Reading the interface of a minibinder for an AraC regulator

The target, an AraC transcriptional regulator from the Pseudomonas syringae group, possibly a single domain of it: MTLQSKGSQFSDLHAWINANLSSDLSVSSLADFMKMSERTFARKYSEINSFTPSKMVEQIRLEASRHMLVTSRTPLKTIAIQCGLGSEATFIRSFVKNYAVTPGEYRARFRSNTGS

The starting design, a 74-residue helical minibinder: SLEIYYALMFAGLAGDLEKMLEILKEPAESSEDFKKAYELLKEVEKKSGGKTDTPEFKLEAAEVSDKVYLIESQ

Predicted structure:
Amino acid sequence: MTLQSKGSQFSDLHAWINANLSSDLSVSSLADFMKMSERTFARKYSEINSFTPSKMVEQIRLEASRHMLVTSRTPLKTIAIQCGLGSEATFIRSFVKNYAVTPGEYRARFRSNTGS
Amino acid sequence: SLEIYYALMFAGLAGDLEKMLEILKEPAESSEDFKKAYELLKEVEKKSGGKTDTPEFKLEAAEVSDKVYLIESQ
């Protein structure tokens, strides 16, 4: 048995999600993109990845926000809207849940490696 | 394309450090930038002490993925 090729069969899906962060990214929309039923899509996705499609969308959105935090001075509220993460408060809560630091603390850490 | 970035990001969020190392090993052999990312991941491995489901690991793993994002987005 050989391992899957290096190219991800979901790379087009991930790119599409990243280009459409603020859109409706329901499991049905993802499955339609992949030309599969929701059940087949969810099963195939979970065989390769450790979590559900809805969790995947949340994580892509959060990761896009991390890039914006690092590469720009874009305000947190704008990042939340552009990444489809809802209100600033919802964005901060989700970010802390996944990384145990606030988006503001993360941005400061990237910019100030020496401390005081 | 960001293919390595997404594979790495999802492995890190799953706490699968071994998978992250696998993903970066071949790219690191042919790219100085990926080699730097691989070396950072080895430091994360050392710091983790075998604990990969902590917020500290997830943040440090995400920072390695961020370096890969920058490499692949050039």

The site is mostly helical. The binder's first helix lies against the target's His14, Asn18, Phe51, Met56 and Ile60, and its fourth meets the target's Arg66, His67, Tyr99 and Tyr106. All structures, and all verdicts on whether binding rises, falls or holds, are computed rather than measured. Edited residues are always the binder's.

What happens with alanine in place of both Glu3 and Leu59, and glutamate in place of Asp66? The mutant is predicted to be harmful and has no reliable pose. Glu3 and Asp66 only graze the target, but Leu59 rests on its Tyr99 and Tyr106. Losing that hydrophobic bulk is a plausible cause, though untested alone.

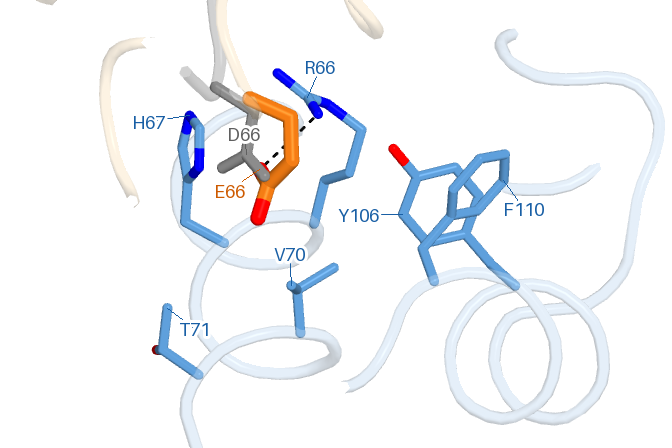
Glutamate in place of Asp66 near the target's Arg66, His67 and Tyr106, with the old side chain gray, the new one orange and target residues blue. These views use one predicted model apiece and draw its polar contacts as dashes; the text goes by what most predictions agree on, which may be fewer bonds.

What about valine in place of Glu3, glutamate in place of Phe10 and aspartate in place of Glu60? This is predicted to be harmful, again without a dependable pose. Only Phe10 had substantial contacts, with the target's His14, Phe51, Met56 and Ile60, and a charge probably suits that greasy patch poorly.

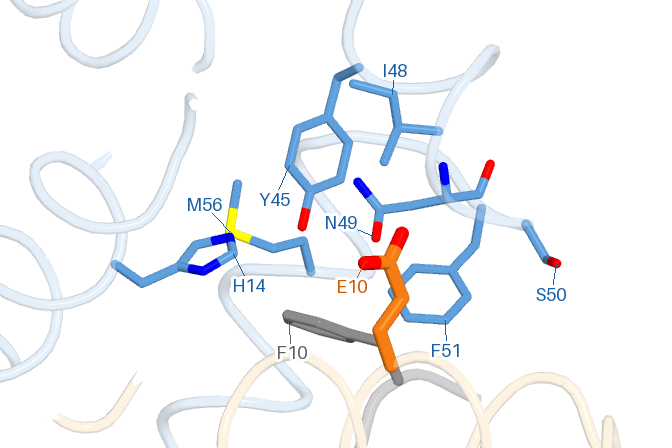
Glutamate in place of Phe10, overlaid on the earlier pose near the target's His14, Phe51 and Met56.

How does phenylalanine in place of Tyr6 fare? It is predicted to be harmful, and no convincing pose emerges. Tyr6 touches and hydrogen-bonds to the target's Asn18, so its hydroxyl may matter in this particular design.

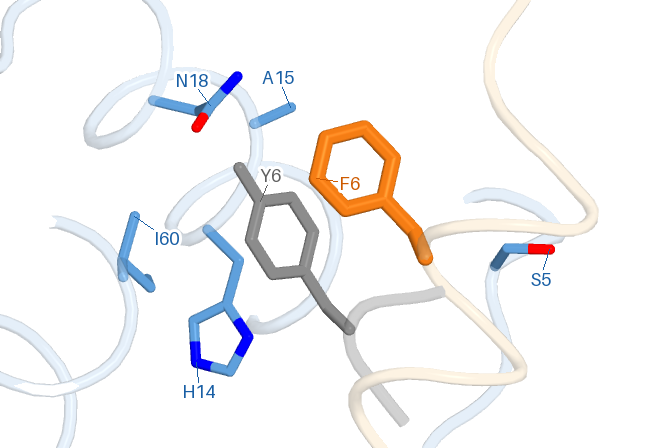
Phenylalanine in place of Tyr6 near the target's His14 and Asn18.

And methionine in place of Phe10? This edit is predicted to be very helpful and enters the best design so far. Met10 keeps only the target's Phe51 from the ring's partners. Elsewhere, the binder's Glu63 gains contact with the target's Arg109, and its Asp66 with the target's Arg66 and Phe110, while its Ala62 loses a backbone hydrogen bond. A flexible hydrophobic chain may let both helices settle better.

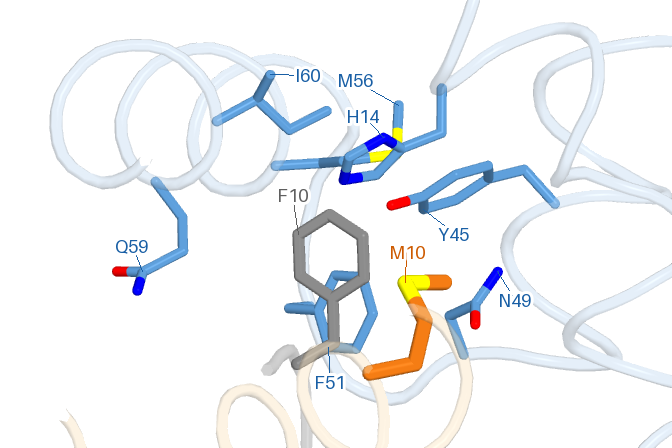
Methionine in place of Phe10 near the target's His14, Phe51 and Met56.

What does phenylalanine in place of Leu70 do? It is predicted to be very harmful. Leu70 lies against the target's Phe110, and the mutant cannot be placed reliably. The ring may be hard to accommodate with these neighbours.

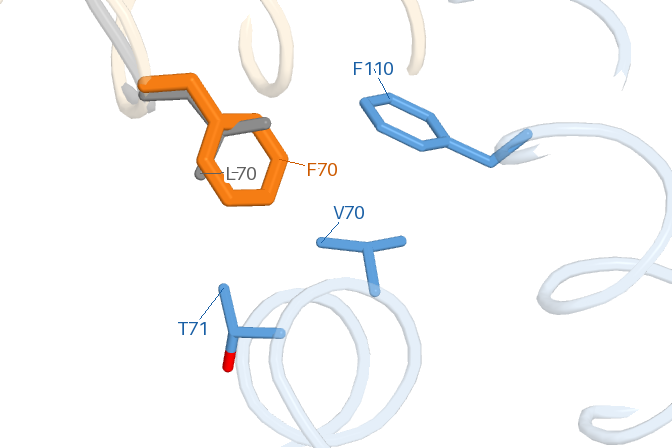
Phenylalanine in place of Leu70, overlaid on the earlier pose near the target's Val70, Thr71 and Phe110.

Now take valine in place of Ala37 and alanine in place of Lys67: what follows? The pair is predicted to be harmful. Position 37 stays off the interface. Lys67 leans on the target's Phe110 and hydrogen-bonds to its Asn113 backbone, whereas alanine hardly reaches Phe110, a possible source of the loss.

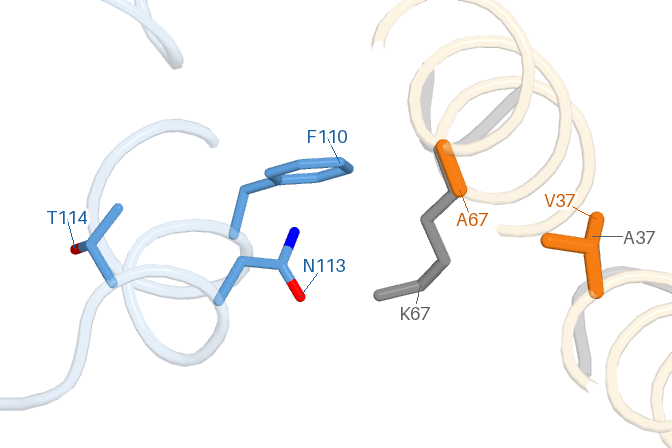
Alanine in place of Lys67, with valine in place of Ala37, and the target's Phe110 and Asn113.

What of tyrosine in place of Leu13, tryptophan in place of Glu22 and lysine in place of Leu59? Together they are predicted to be very harmful, leaving no credible pose. Glu22 has no steady contact, but Leu13 covers the target's Phe51, Met56 and Gln59, and Leu59 its Tyr99, Val101, Tyr106 and Arg109. Crowding the first patch or charging the second could be responsible.

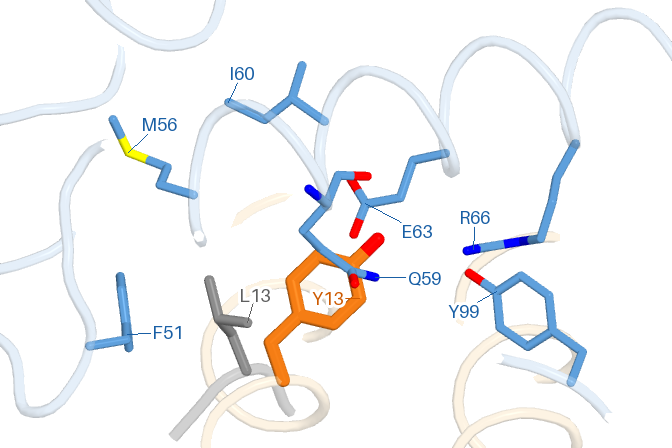
Tyrosine in place of Leu13, overlaid on the earlier pose near the target's Phe51, Met56 and Gln59.

How about histidine in place of Glu63? The edit is predicted to be harmful. Glutamate lies along the target's Tyr106, Arg109 and Phe110 and forms a salt bridge with the arginine. Histidine keeps only Phe110, perhaps offering too little hydrophobic surface to compensate.

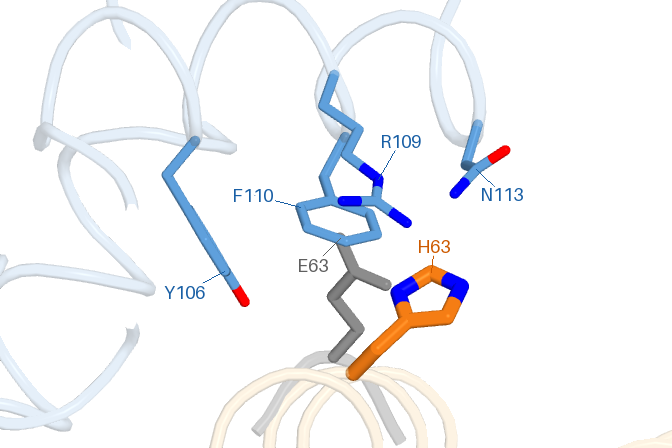
Histidine in place of Glu63 near the target's Tyr106, Arg109 and Phe110.

What comes of glycine in place of Asp66? It too is predicted to be harmful. Aspartate now forms a salt bridge with the target's Arg66 and hydrogen bonds with its His67 and Tyr106. Glycine supplies none of these and the binder shifts, suggesting that aspartate anchors the pose.

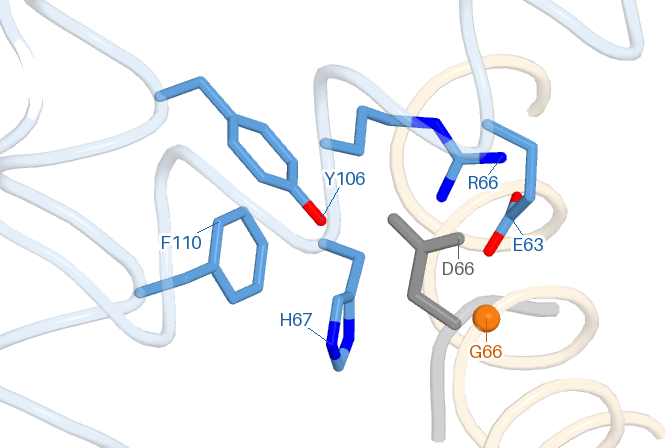
Glycine in place of Asp66 near the target's Arg66, His67 and Tyr106.

What if phenylalanine goes in place of both Tyr6 and Leu70, lysine in place of Ser30 and methionine in place of Glu63? The combination is predicted to be helpful and is carried forward. Tyr6 had by now lost steady contact, whereas Phe6 meets the target's His14. Phe70 extends from the target's Phe110 to its Val70 and Thr71. Met63 gives up the salt bridge but lies along the target's Tyr106, Arg109 and Asn113, and position 30 makes no steady contact. Both phenylalanines were unfavorable alone in earlier designs, so context seems to matter, and no single edit can take the credit.

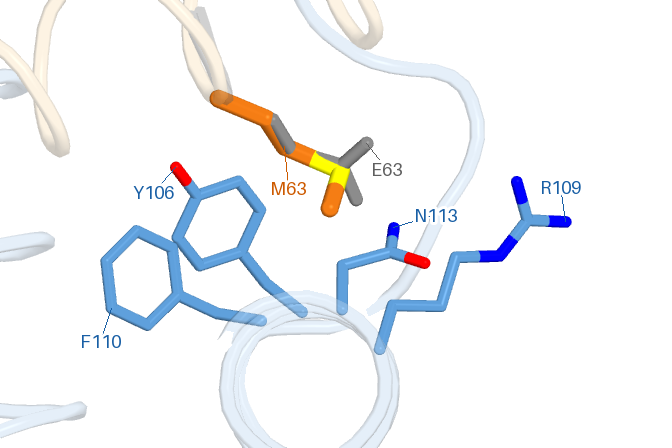
Methionine in place of Glu63 near the target's Tyr106, Arg109 and Asn113.

What do valine in place of Ile4, phenylalanine in place of Leu8 and threonine in place of Ser48 bring? They are predicted to be helpful, and all are kept. None steadily touches the target, so their contacts cannot explain it. The effect may be indirect: the binder's Glu60 gains a salt bridge with the target's Arg109, although the binder's Met9 and Pro55 lose contacts.

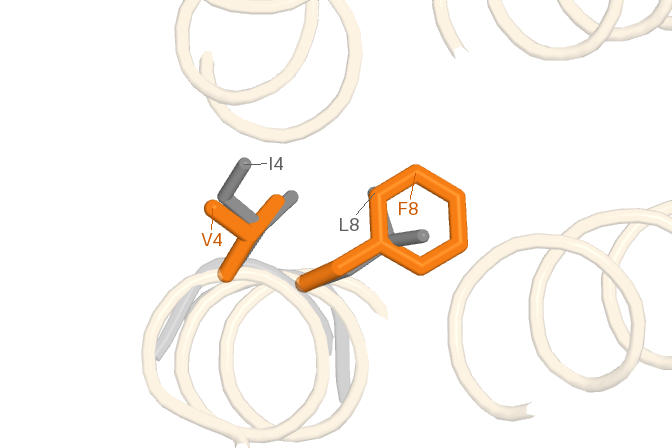
Valine in place of Ile4 and phenylalanine in place of Leu8, with no target residue close enough to draw.

And methionine in place of Phe34? This is predicted to be harmless, with about the same result, and is not kept. Neither side chain engages the target.

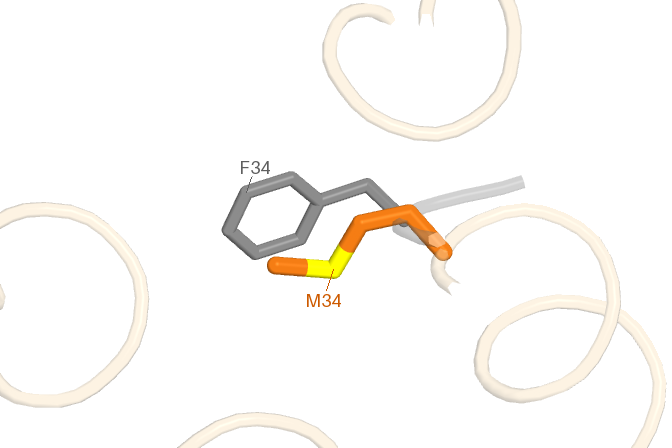
Methionine in place of Phe34, with no target residue close enough to draw.

Where do tryptophan in place of Phe6, threonine in place of Pro55 and proline in place of Tyr69 lead? The mutant is predicted to be very harmful and lacks a trustworthy pose. Phe6 touches the target's His14, Tyr69 its His67, and Pro55 only brushes the surface. A bulkier ring or a helix-breaking proline could be to blame.

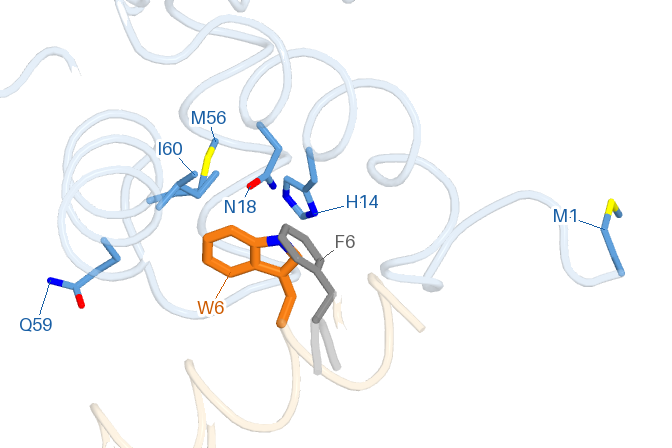
Tryptophan in place of Phe6 near the target's His14 and Asn18.

What about methionine in place of Leu13, lysine in place of Glu60 and valine in place of Ala62? These are predicted to be very harmful. Positions 13 and 62 keep their partners, but Lys60 loses the salt bridge to the target's Arg109 and might repel it. The binder's Met63 also leaves that arginine, and its Asp66 packs less against the target's Arg66.

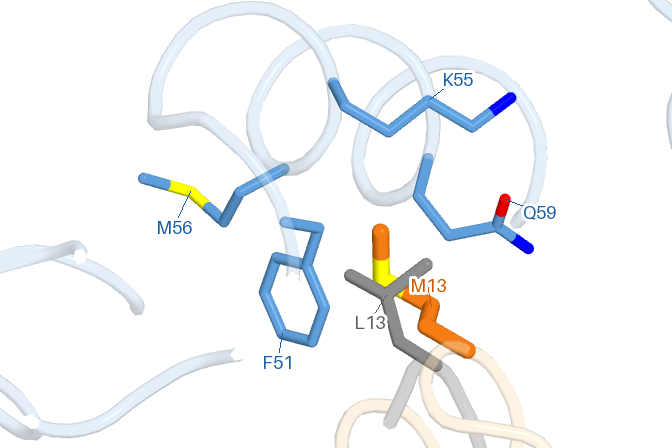
Methionine in place of Leu13 near the target's Phe51, Lys55, Met56 and Gln59.

How do valine in place of Leu13, leucine in place of Met63 and glutamine in place of Phe70 fare? The set is predicted to be very harmful. Leu63 keeps its partners and adds a backbone hydrogen bond to the target's Tyr106. However, Val13 no longer reaches the target's Lys55 and Met56, and Gln70 gives up its His67, Val70 and Thr71. Lost hydrophobic coverage is a likely explanation.

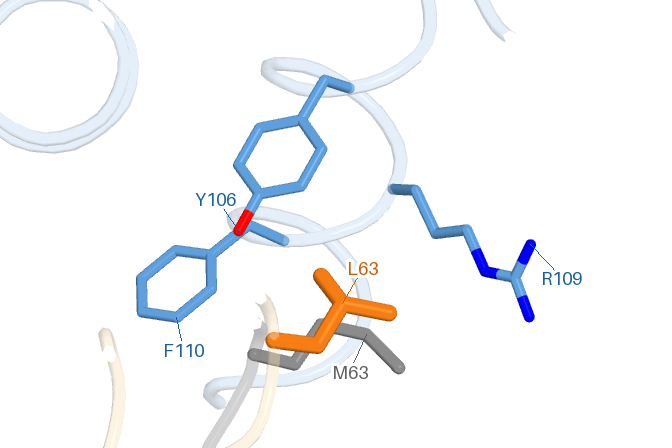
Leucine in place of Met63 near the target's Tyr106, Arg109 and Phe110.

What happens with leucine in place of Glu60 and phenylalanine in place of Met63? The pair is predicted to be helpful and is adopted. Leu60 merely grazes the target's Arg109, forfeiting the salt bridge, and Phe63 keeps the target's Phe110 but leaves its Tyr106 and Arg109. The binder's Phe6 gains the target's Asn18, and its Pro55 the target's Ala100. Ring packing may contribute, but the contacts do not clearly explain the gain.

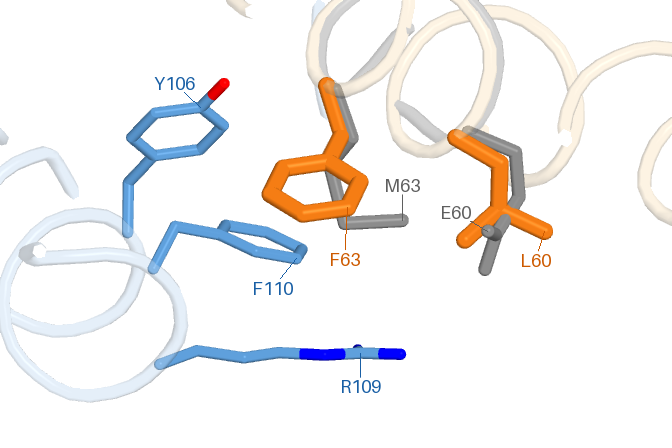
Phenylalanine in place of Met63 and leucine in place of Glu60 near the target's Arg109 and Phe110.

That mutant is the overall best, predicted to bind far better than the start, with a confidently modelled interface: SLEVYFAFMMAGLAGDLEKMLEILKEPAEKSEDFKKAYELLKEVEKKTGGKTDTPEFKLLAAFVSDKVYFIESQ

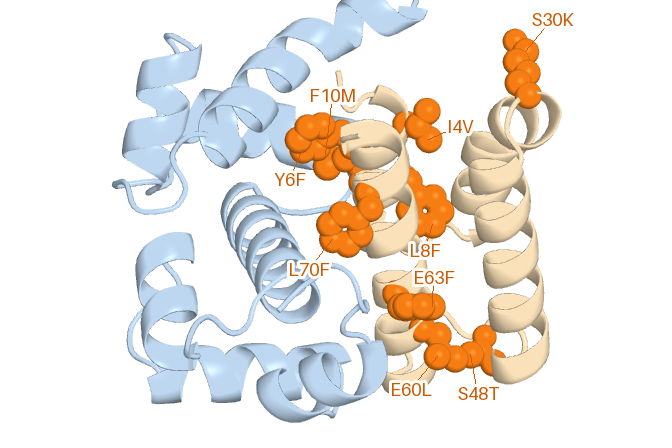
The final complex, with the target pale blue, the binder pale orange and side chains that differ from the start as orange spheres.

So what does this target want? The predictions favor hydrophobic side chains on both contacting helices: Met10 and Leu13 around the target's Phe51, and Leu59 against its Val101 and Tyr106. In combination with other edits, they favor phenylalanine at binder positions 6, 63 and 70, facing the target's Asn18, Phe110 and Val70 respectively. Binder position 66 does best as aspartate, held by the target's Arg66, His67 and Tyr106, while salt bridges to its Arg109 appear dispensable.

The predictions disfavor glycine at binder position 66 and histidine at 63. Less certainly, since these edits came in groups, they disfavor charge at 10 or 59, lysine at 60, shorter side chains at 13, 59 or 67, proline at 69 and glutamine at 70.